# Binder variants against a DUF2283 domain protein

The target was a bacterial DUF2283 domain-containing protein.

Target sequence: MKLEYDAEADAAYIRLSDKLSHQTEEESDVCIVDYDEKGHVVAIELLSVFGFAGTSLYALVQKGLLSSENAESLLRELRNALVTA

Starting minibinder: NKKLKMKKGETEAELKRRERLEKYREINKQLTKEEREIGLRAFVRFFIKHAKMSLEKVLEGFLEIVMKNLGMSEKDAKAFLKREYAEVKKEQQ

The two are predicted to dock like this:
């Protein structure tokens, strides 16, 4: 998992795979997902991460990407991004 | 929203991403402190509910995020997180 956070936009880009993106879907106004040729998630863009009542995070649940272990990792990456911003 | 001109070598998807980021920079700039607190509370509660994090992991993971985003002292941020954790656990009974 590699995360980029844009503090001015409150936007996160989460890369889960080095595979090429074959298709991009706007799953909602605040969740954009890149898929490989086999339909596996390779990246997720979340907009307004802290701003819109957690609605951008439902995509992680729907894609089966949120467990206690990867939630800790996601929070650590977000914390690190905020500190360096 | 401003439509941006495609850069050399940029895909249509990359252009749309830059446009989305510019739009949300403006939206984020307009949020009040109260709106930020509401959003962050929902974010914290979401993780407690769906990631099944212990209180220790919630404190470790969210302390600096709450301090930075809400301008809270460490003491106040801990109190905030403990309160949210307790509320979620009460709702789950």
């Amino acid at each position: 998992m590699k995360l980029e956070y844009d503090a001015e936009a409150d936007a996160a880009y989460i890369r889960l795979s080095d595979k090429l993106s074959h298709q991009t879907e706007e799953e909602s106004d605040v969740c954009i997902v890149d898929y490989d040729e086999k339909g596996h998630v390779v990246a997720i863009e979340l907009l307004s991460v802290f701003g819109f009542a957690g609605t951008s995070l439902y995509a992680l649940v729907q894609k089966g990407l949120l467990s206690s272990e990867n939630a800790e990792s996601l929070l650590r990456e977000l914390r690190n991004a905020l500190v360096t911003a | 929203n401003k439509k941006l001109k495609m850069k050399k070598g940029e895909t249509e998807a990359e252009l749309k991403r830059r446009e989305r980021l510019e739009k949300y920079r403006e939206i984020n700039k307009q949020l009040t402190k109260e709106e930020r607190e509401i959003g962050l509370r929902a974010f914290v509660r979401f993780f407690i509910k769906h990631a099944k994090m212990s209180l220790e992991k919630v404190l470790e993971g969210f302390l600096e995020i709450v301090m930075k985003n809400l301008g809270m002292s460490e003491k106040d941020a801990k109190a905030f997180l403990k309160r949210e954790y307790a509320e979620v656990k009460k709702e789950q009974q």

All structures and binding outcomes here are predictions from a modelled interface, not measurements.

## R17Q, G39Y and M53W

In the starting binder, the initial reference, Arg17 lay against target Tyr13 and Glu45, Gly39 grazed target residues around Phe50, and Met53 touched target Leu75. This variant was predicted to bind worse.

Gln17 hydrogen-bonded to target Glu45, Tyr39 reached target Gly51 and Phe52, and Trp53 added target Glu72. Binder Arg20 lost its salt bridge to Glu45, so weaker charge pairing may have outweighed the gains.

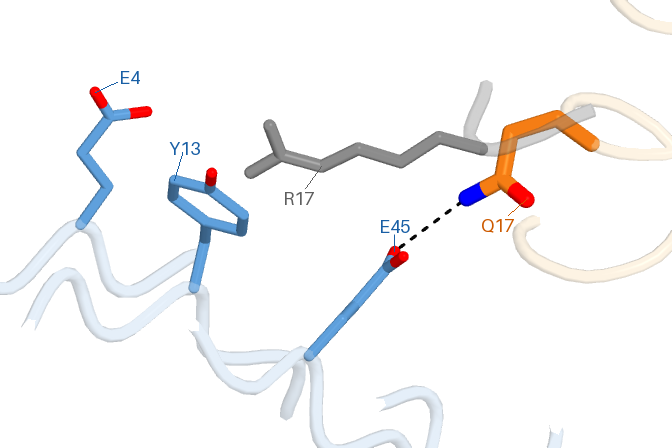
R17Q with target Glu4, Tyr13 and Glu45, showing the old side chain in gray, the new in orange and target residues in blue. In every panel, a dashed line is a polar contact in that particular model; a bond that most other predictions lack is treated as absent in the text.

## L40F and E60G

Binder Leu40 touched target Phe50 and shared a backbone hydrogen bond with it, while Glu60 made a backbone hydrogen bond with target Arg79. The model expected binding to hold.

Both bonds disappeared, suggesting neither was essential, though Phe40 still met Phe50. The reference stayed.

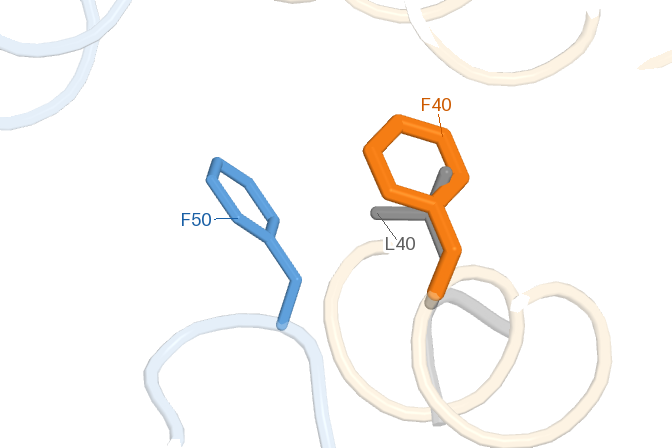
L40F with target Phe50.

## E35Q and F43L

Binder Glu35 brushed target Gly51, and Phe43 sat among target Val49, Phe50, Leu57, Leu75 and Leu78. Predicted binding was better than the reference's, and both swaps were kept.

Gln35 had no lasting contact, and Leu43 retained only target Phe50 and Leu78. A smaller side chain may have fitted more easily, but neither swap was tested alone.

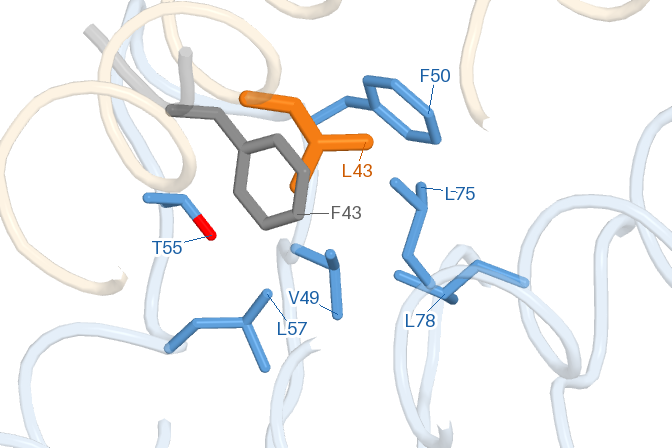
F43L with target Val49, Phe50, Thr55, Leu57, Leu75 and Leu78.

## H50Y

Binder His50 rested against target Tyr58 and Val61. The swap left the modelled interaction about as strong.

Tyr50 touched the same residues, one ring apparently standing in for another. The reference stayed.

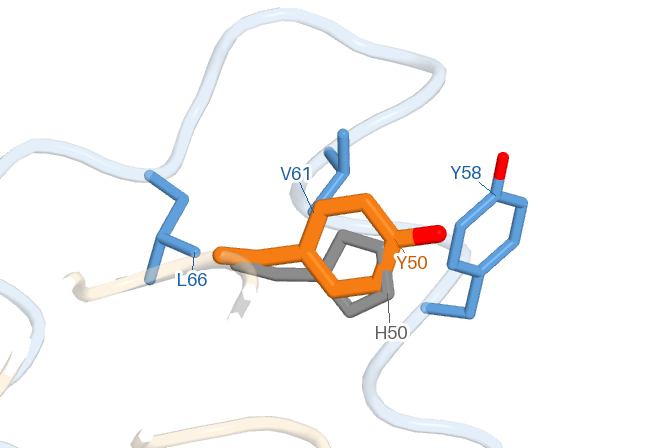
H50Y with target Tyr58, Val61 and Leu66.

## G61L

Binder Gly61 made only glancing contact with target Leu75 and Arg79. This variant was predicted to bind about the same.

Leu61 reached target Leu75 and Arg76, but shifting contacts elsewhere may have offset this. The swap was set aside.

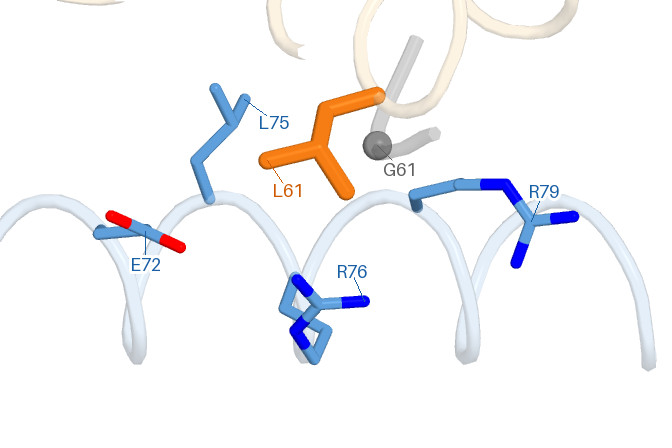
G61L with target Glu72, Leu75, Arg76 and Arg79.

## F46D, H50Y and G61L

Binder Phe46 contacted target Thr55, Leu57, Tyr58, Val61 and Leu66, beside His50 on Tyr58 and Val61. Gly61 skimmed target Leu75 and Arg79. The model expected binding to rise, and this variant became the reference.

Asp46 hardly reached the target, while binder Phe47, Tyr50 and Ala51 gathered around target Tyr58. Leu61 met target Glu72, Leu75 and Arg76. Since H50Y and G61L had each been neutral, removing Phe46 plausibly helped its neighbours settle, though the swaps may have needed one another.

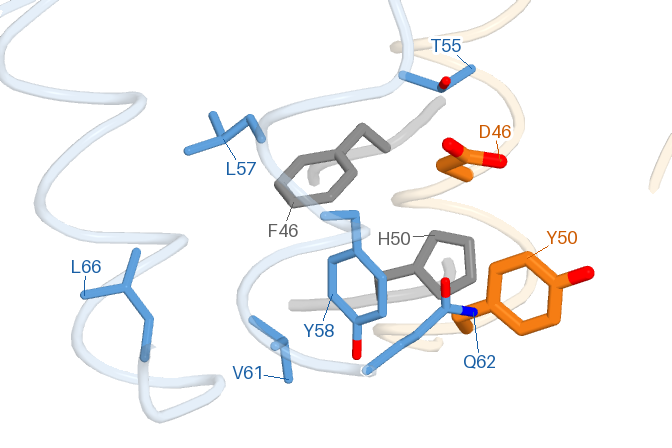
F46D and H50Y with target Thr55, Leu57, Tyr58, Val61, Gln62 and Leu66.

## R25D and F47N

Binder Arg25 formed salt bridges with target Asp6 and Glu8, and Phe47 touched target Leu57, Tyr58, Ala71 and Leu75. Predicted binding was on par with the reference, which stayed.

Asp25 put like charge beside target Glu8, and Asn47 kept only Tyr58. New hydrogen bonds from binder Lys68 and Asn69 to the target backbone may have compensated.

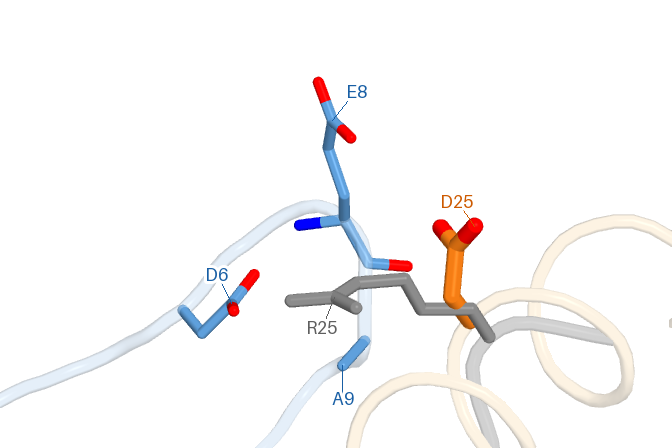
R25D with target Asp6, Glu8 and Ala9.

## L31Y and E64M

Binder Leu31 brushed target Gly51 and Phe52, while Glu64 lay against target Arg79 and Val83. The swaps left predicted binding essentially unchanged and were dropped.

Tyr31 hydrogen-bonded to target Ser48 and leaned on Gly51 and Phe52, but Met64 lost Arg79. Gain and loss perhaps cancelled.

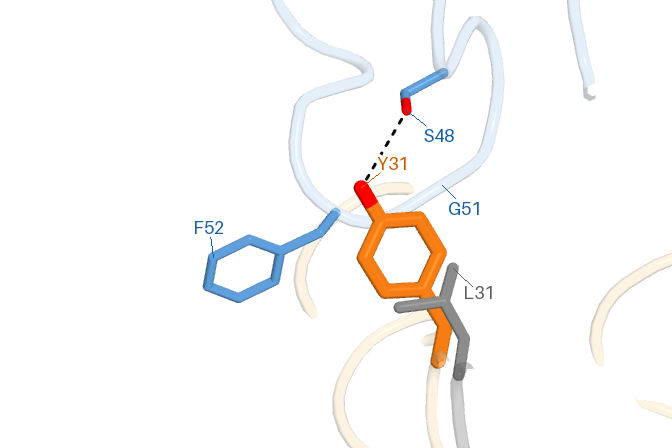
L31Y with target Ser48, Gly51 and Phe52.

## N28H, M53N and F62M

Binder Asn28 hydrogen-bonded to the backbone of target Glu8, Met53 touched target Glu72, and Phe62 met target Leu75. This variant was predicted to bind worse and was discarded.

His28 lay along target Glu8 to Asp10 without the hydrogen bond, Asn53 lost contact, and Met62 kept Leu75. Either loss could have contributed.

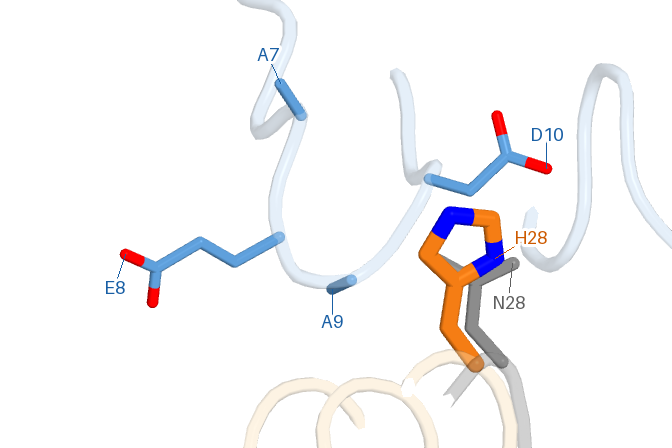
N28H with target Ala7, Glu8, Ala9 and Asp10.

## L43Q

Binder Leu43 sat against target Phe50, Gly54 and Leu57. The model expected binding to rise, making this variant the reference.

Gln43 hydrogen-bonded to the backbone of target Val49, Thr55 and Leu57. Although the site looked hydrophobic, it offered polar backbone groups. An amide can both donate and accept hydrogen bonds, which probably explained its advantage over leucine.

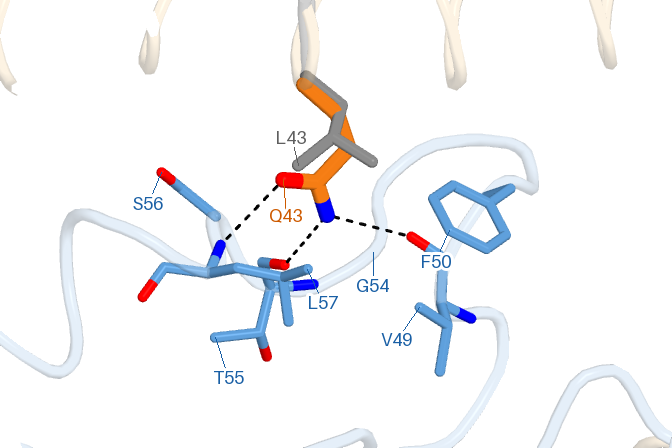
L43Q with target Val49, Phe50, Gly54, Thr55, Ser56 and Leu57.

## R17I, R25F and E60L

All three binder residues formed salt bridges: Arg17 with target Glu4, Arg25 with target Asp6 and Glu8, and Glu60 with target Arg76. Predicted binding fell below that of the reference, which stayed.

Ile17 shifted to target Ile32, Phe25 lay against target Glu8 and Ala9, and Leu60 kept the backbone bond with target Arg79. Nonpolar contact apparently could not replace all that charge pairing.

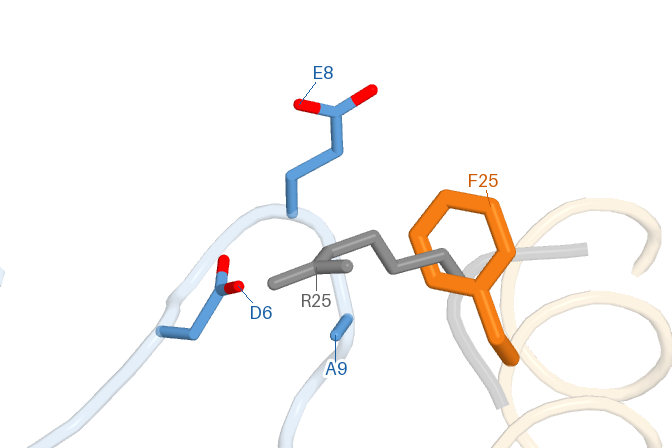
R25F with target Asp6, Glu8 and Ala9.

## R17F, I38L and K57P

Binder Arg17 paired with target Glu4, Ile38 touched target Phe52, and Lys57 paired with target Glu72. The swaps weakened the modelled interaction and were dropped.

Phe17 spread over target Ala11 to Tyr13 and Glu45, while Leu38 and Pro57 lost contact. The missing salt bridges were a likely cost, and proline may have strained the binder's third helix.

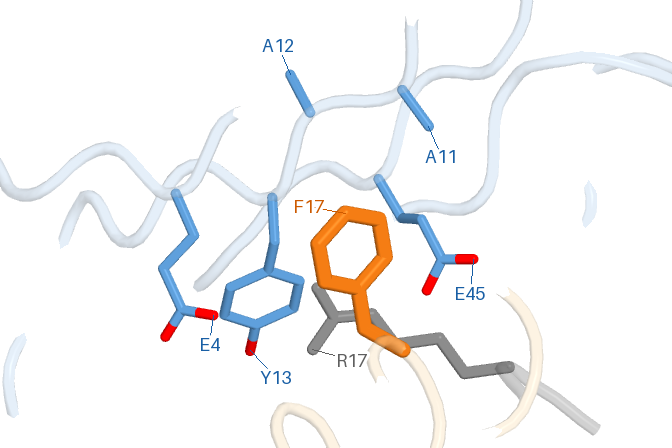
R17F with target Glu4, Ala11, Ala12, Tyr13 and Glu45.

## R25K and A51G

Binder Arg25 bridged target Asp6 and Glu8, and Ala51 touched target Tyr58. This variant was predicted to bind about the same, so the reference stayed.

Lys25 kept the Glu8 salt bridge, and Gly51 only grazed Tyr58. As with R25D, the Asp6 pairing seemed dispensable.

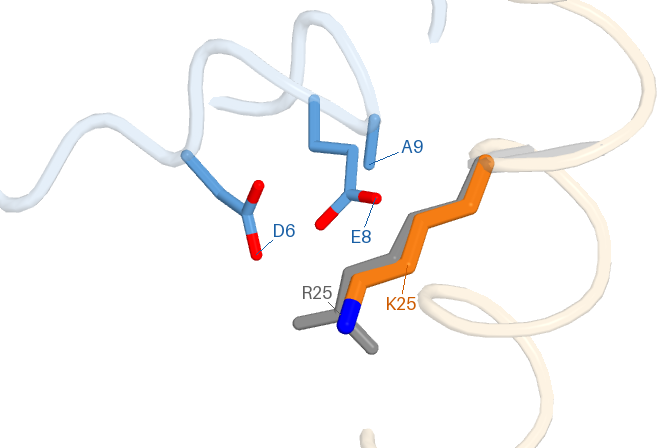
R25K with target Asp6, Glu8 and Ala9.

## Y50F, E64K and I65E

Binder Tyr50 touched target Tyr58, Glu64 paired with target Arg79, and Ile65 nestled among target Phe50, Arg79 and Leu82. The model expected binding to fall sharply, and the reference stayed.

Phe50 of the binder kept Tyr58, Lys64 lost Arg79, and Glu65 kept isoleucine's neighbours while hydrogen-bonding to the Arg79 backbone. Losing Arg79 had been tolerated with E64M, so burying a carboxylate against target Phe50 and Leu82 was the likelier cost, though lysine's charge may also have hurt.

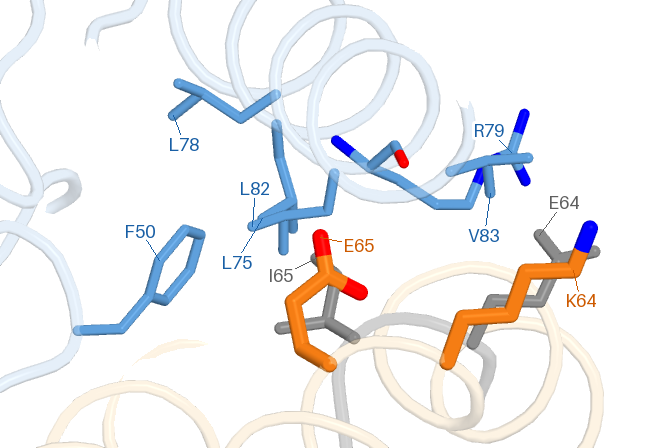
I65E and E64K with target Phe50, Leu75, Leu78, Arg79, Leu82 and Val83.

## Y24I

Binder Tyr24 lay across target Val30, Leu47 and Ser48. Predicted binding was far worse than the reference's, and the swap was discarded.

Ile24 kept Val30 and Leu47 but lost Ser48, and nearby binder arginines changed partners. The broad ring probably covered this patch and positioned the first helix in a way the shorter, branched isoleucine could not.

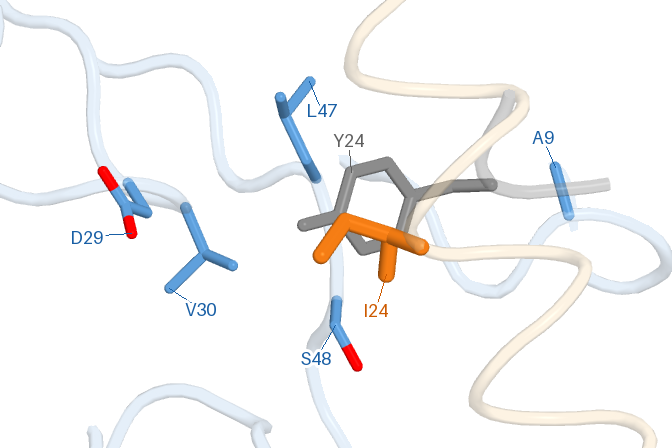
Y24I with target Ala9, Asp29, Val30, Leu47 and Ser48.

## G39L, Q43M and L61M

Binder Gly39 skimmed target Phe50 and Gly51, Gln43 hydrogen-bonded to the target backbone, and Leu61 touched target Glu72, Leu75 and Arg76. The swaps greatly weakened the modelled interaction and were dropped.

Met61 kept the same partners, and Leu39 reached target Gly51 and Phe52 as binder Gln35 and Ile38 lost Phe52. Met43 touched target Phe50 and Gly54 without glutamine's hydrogen bonds. That loss fitted the L43Q result, though crowding by Leu39 may have contributed.

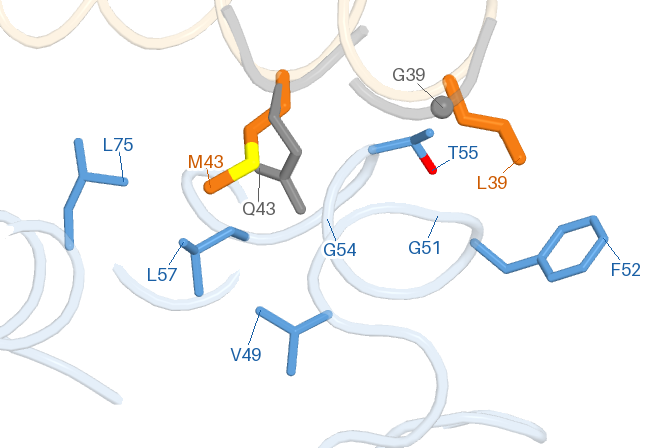
Q43M and G39L with target Val49, Gly51, Phe52, Gly54, Thr55, Leu57 and Leu75.

## The best design

The L43Q variant was the best overall, differing from the start by E35Q, F43Q, F46D, H50Y and G61L. It was predicted to bind far better than the starting binder, with a confidently modelled interface.

Final sequence: NKKLKMKKGETEAELKRRERLEKYREINKQLTKEQREIGLRAQVRDFIKYAKMSLEKVLELFLEIVMKNLGMSEKDAKAFLKREYAEVKKEQQ

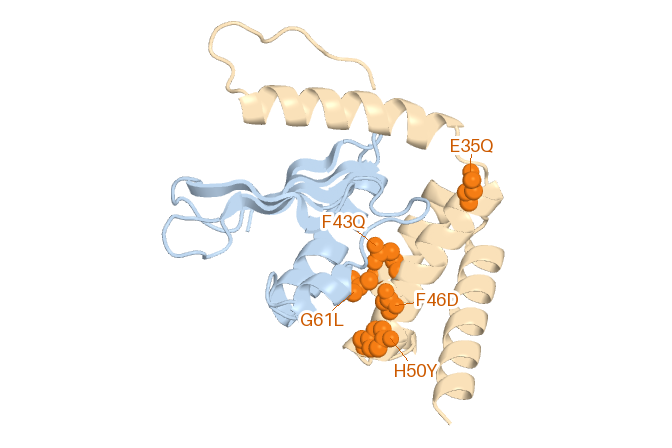
The final complex, with the target pale blue, the binder pale orange and side chains changed from the start as orange spheres.

## What this target wants

Single swaps gave the clearest evidence. The predictions favored tyrosine at binder position 24, across target Val30, Leu47 and Ser48, and glutamine at 43, bonding to the backbone of target Val49, Thr55 and Leu57.

More tentatively, they favored a hydrophobic residue at binder position 65 against target Phe50 and Leu82, and arginine at 17 near target Glu4 and Glu45. Binder Asp46 did well together with Tyr50 on target Tyr58 and Leu61 on target Leu75. Binder positions 25, 40 and 47 appeared more forgiving.

The predictions argued against isoleucine at binder position 24 and purely nonpolar side chains at 43. Charge at 65, bulk at 39, proline at 57 and removing several salt bridges at once were also best avoided, although each appeared only in combined swaps.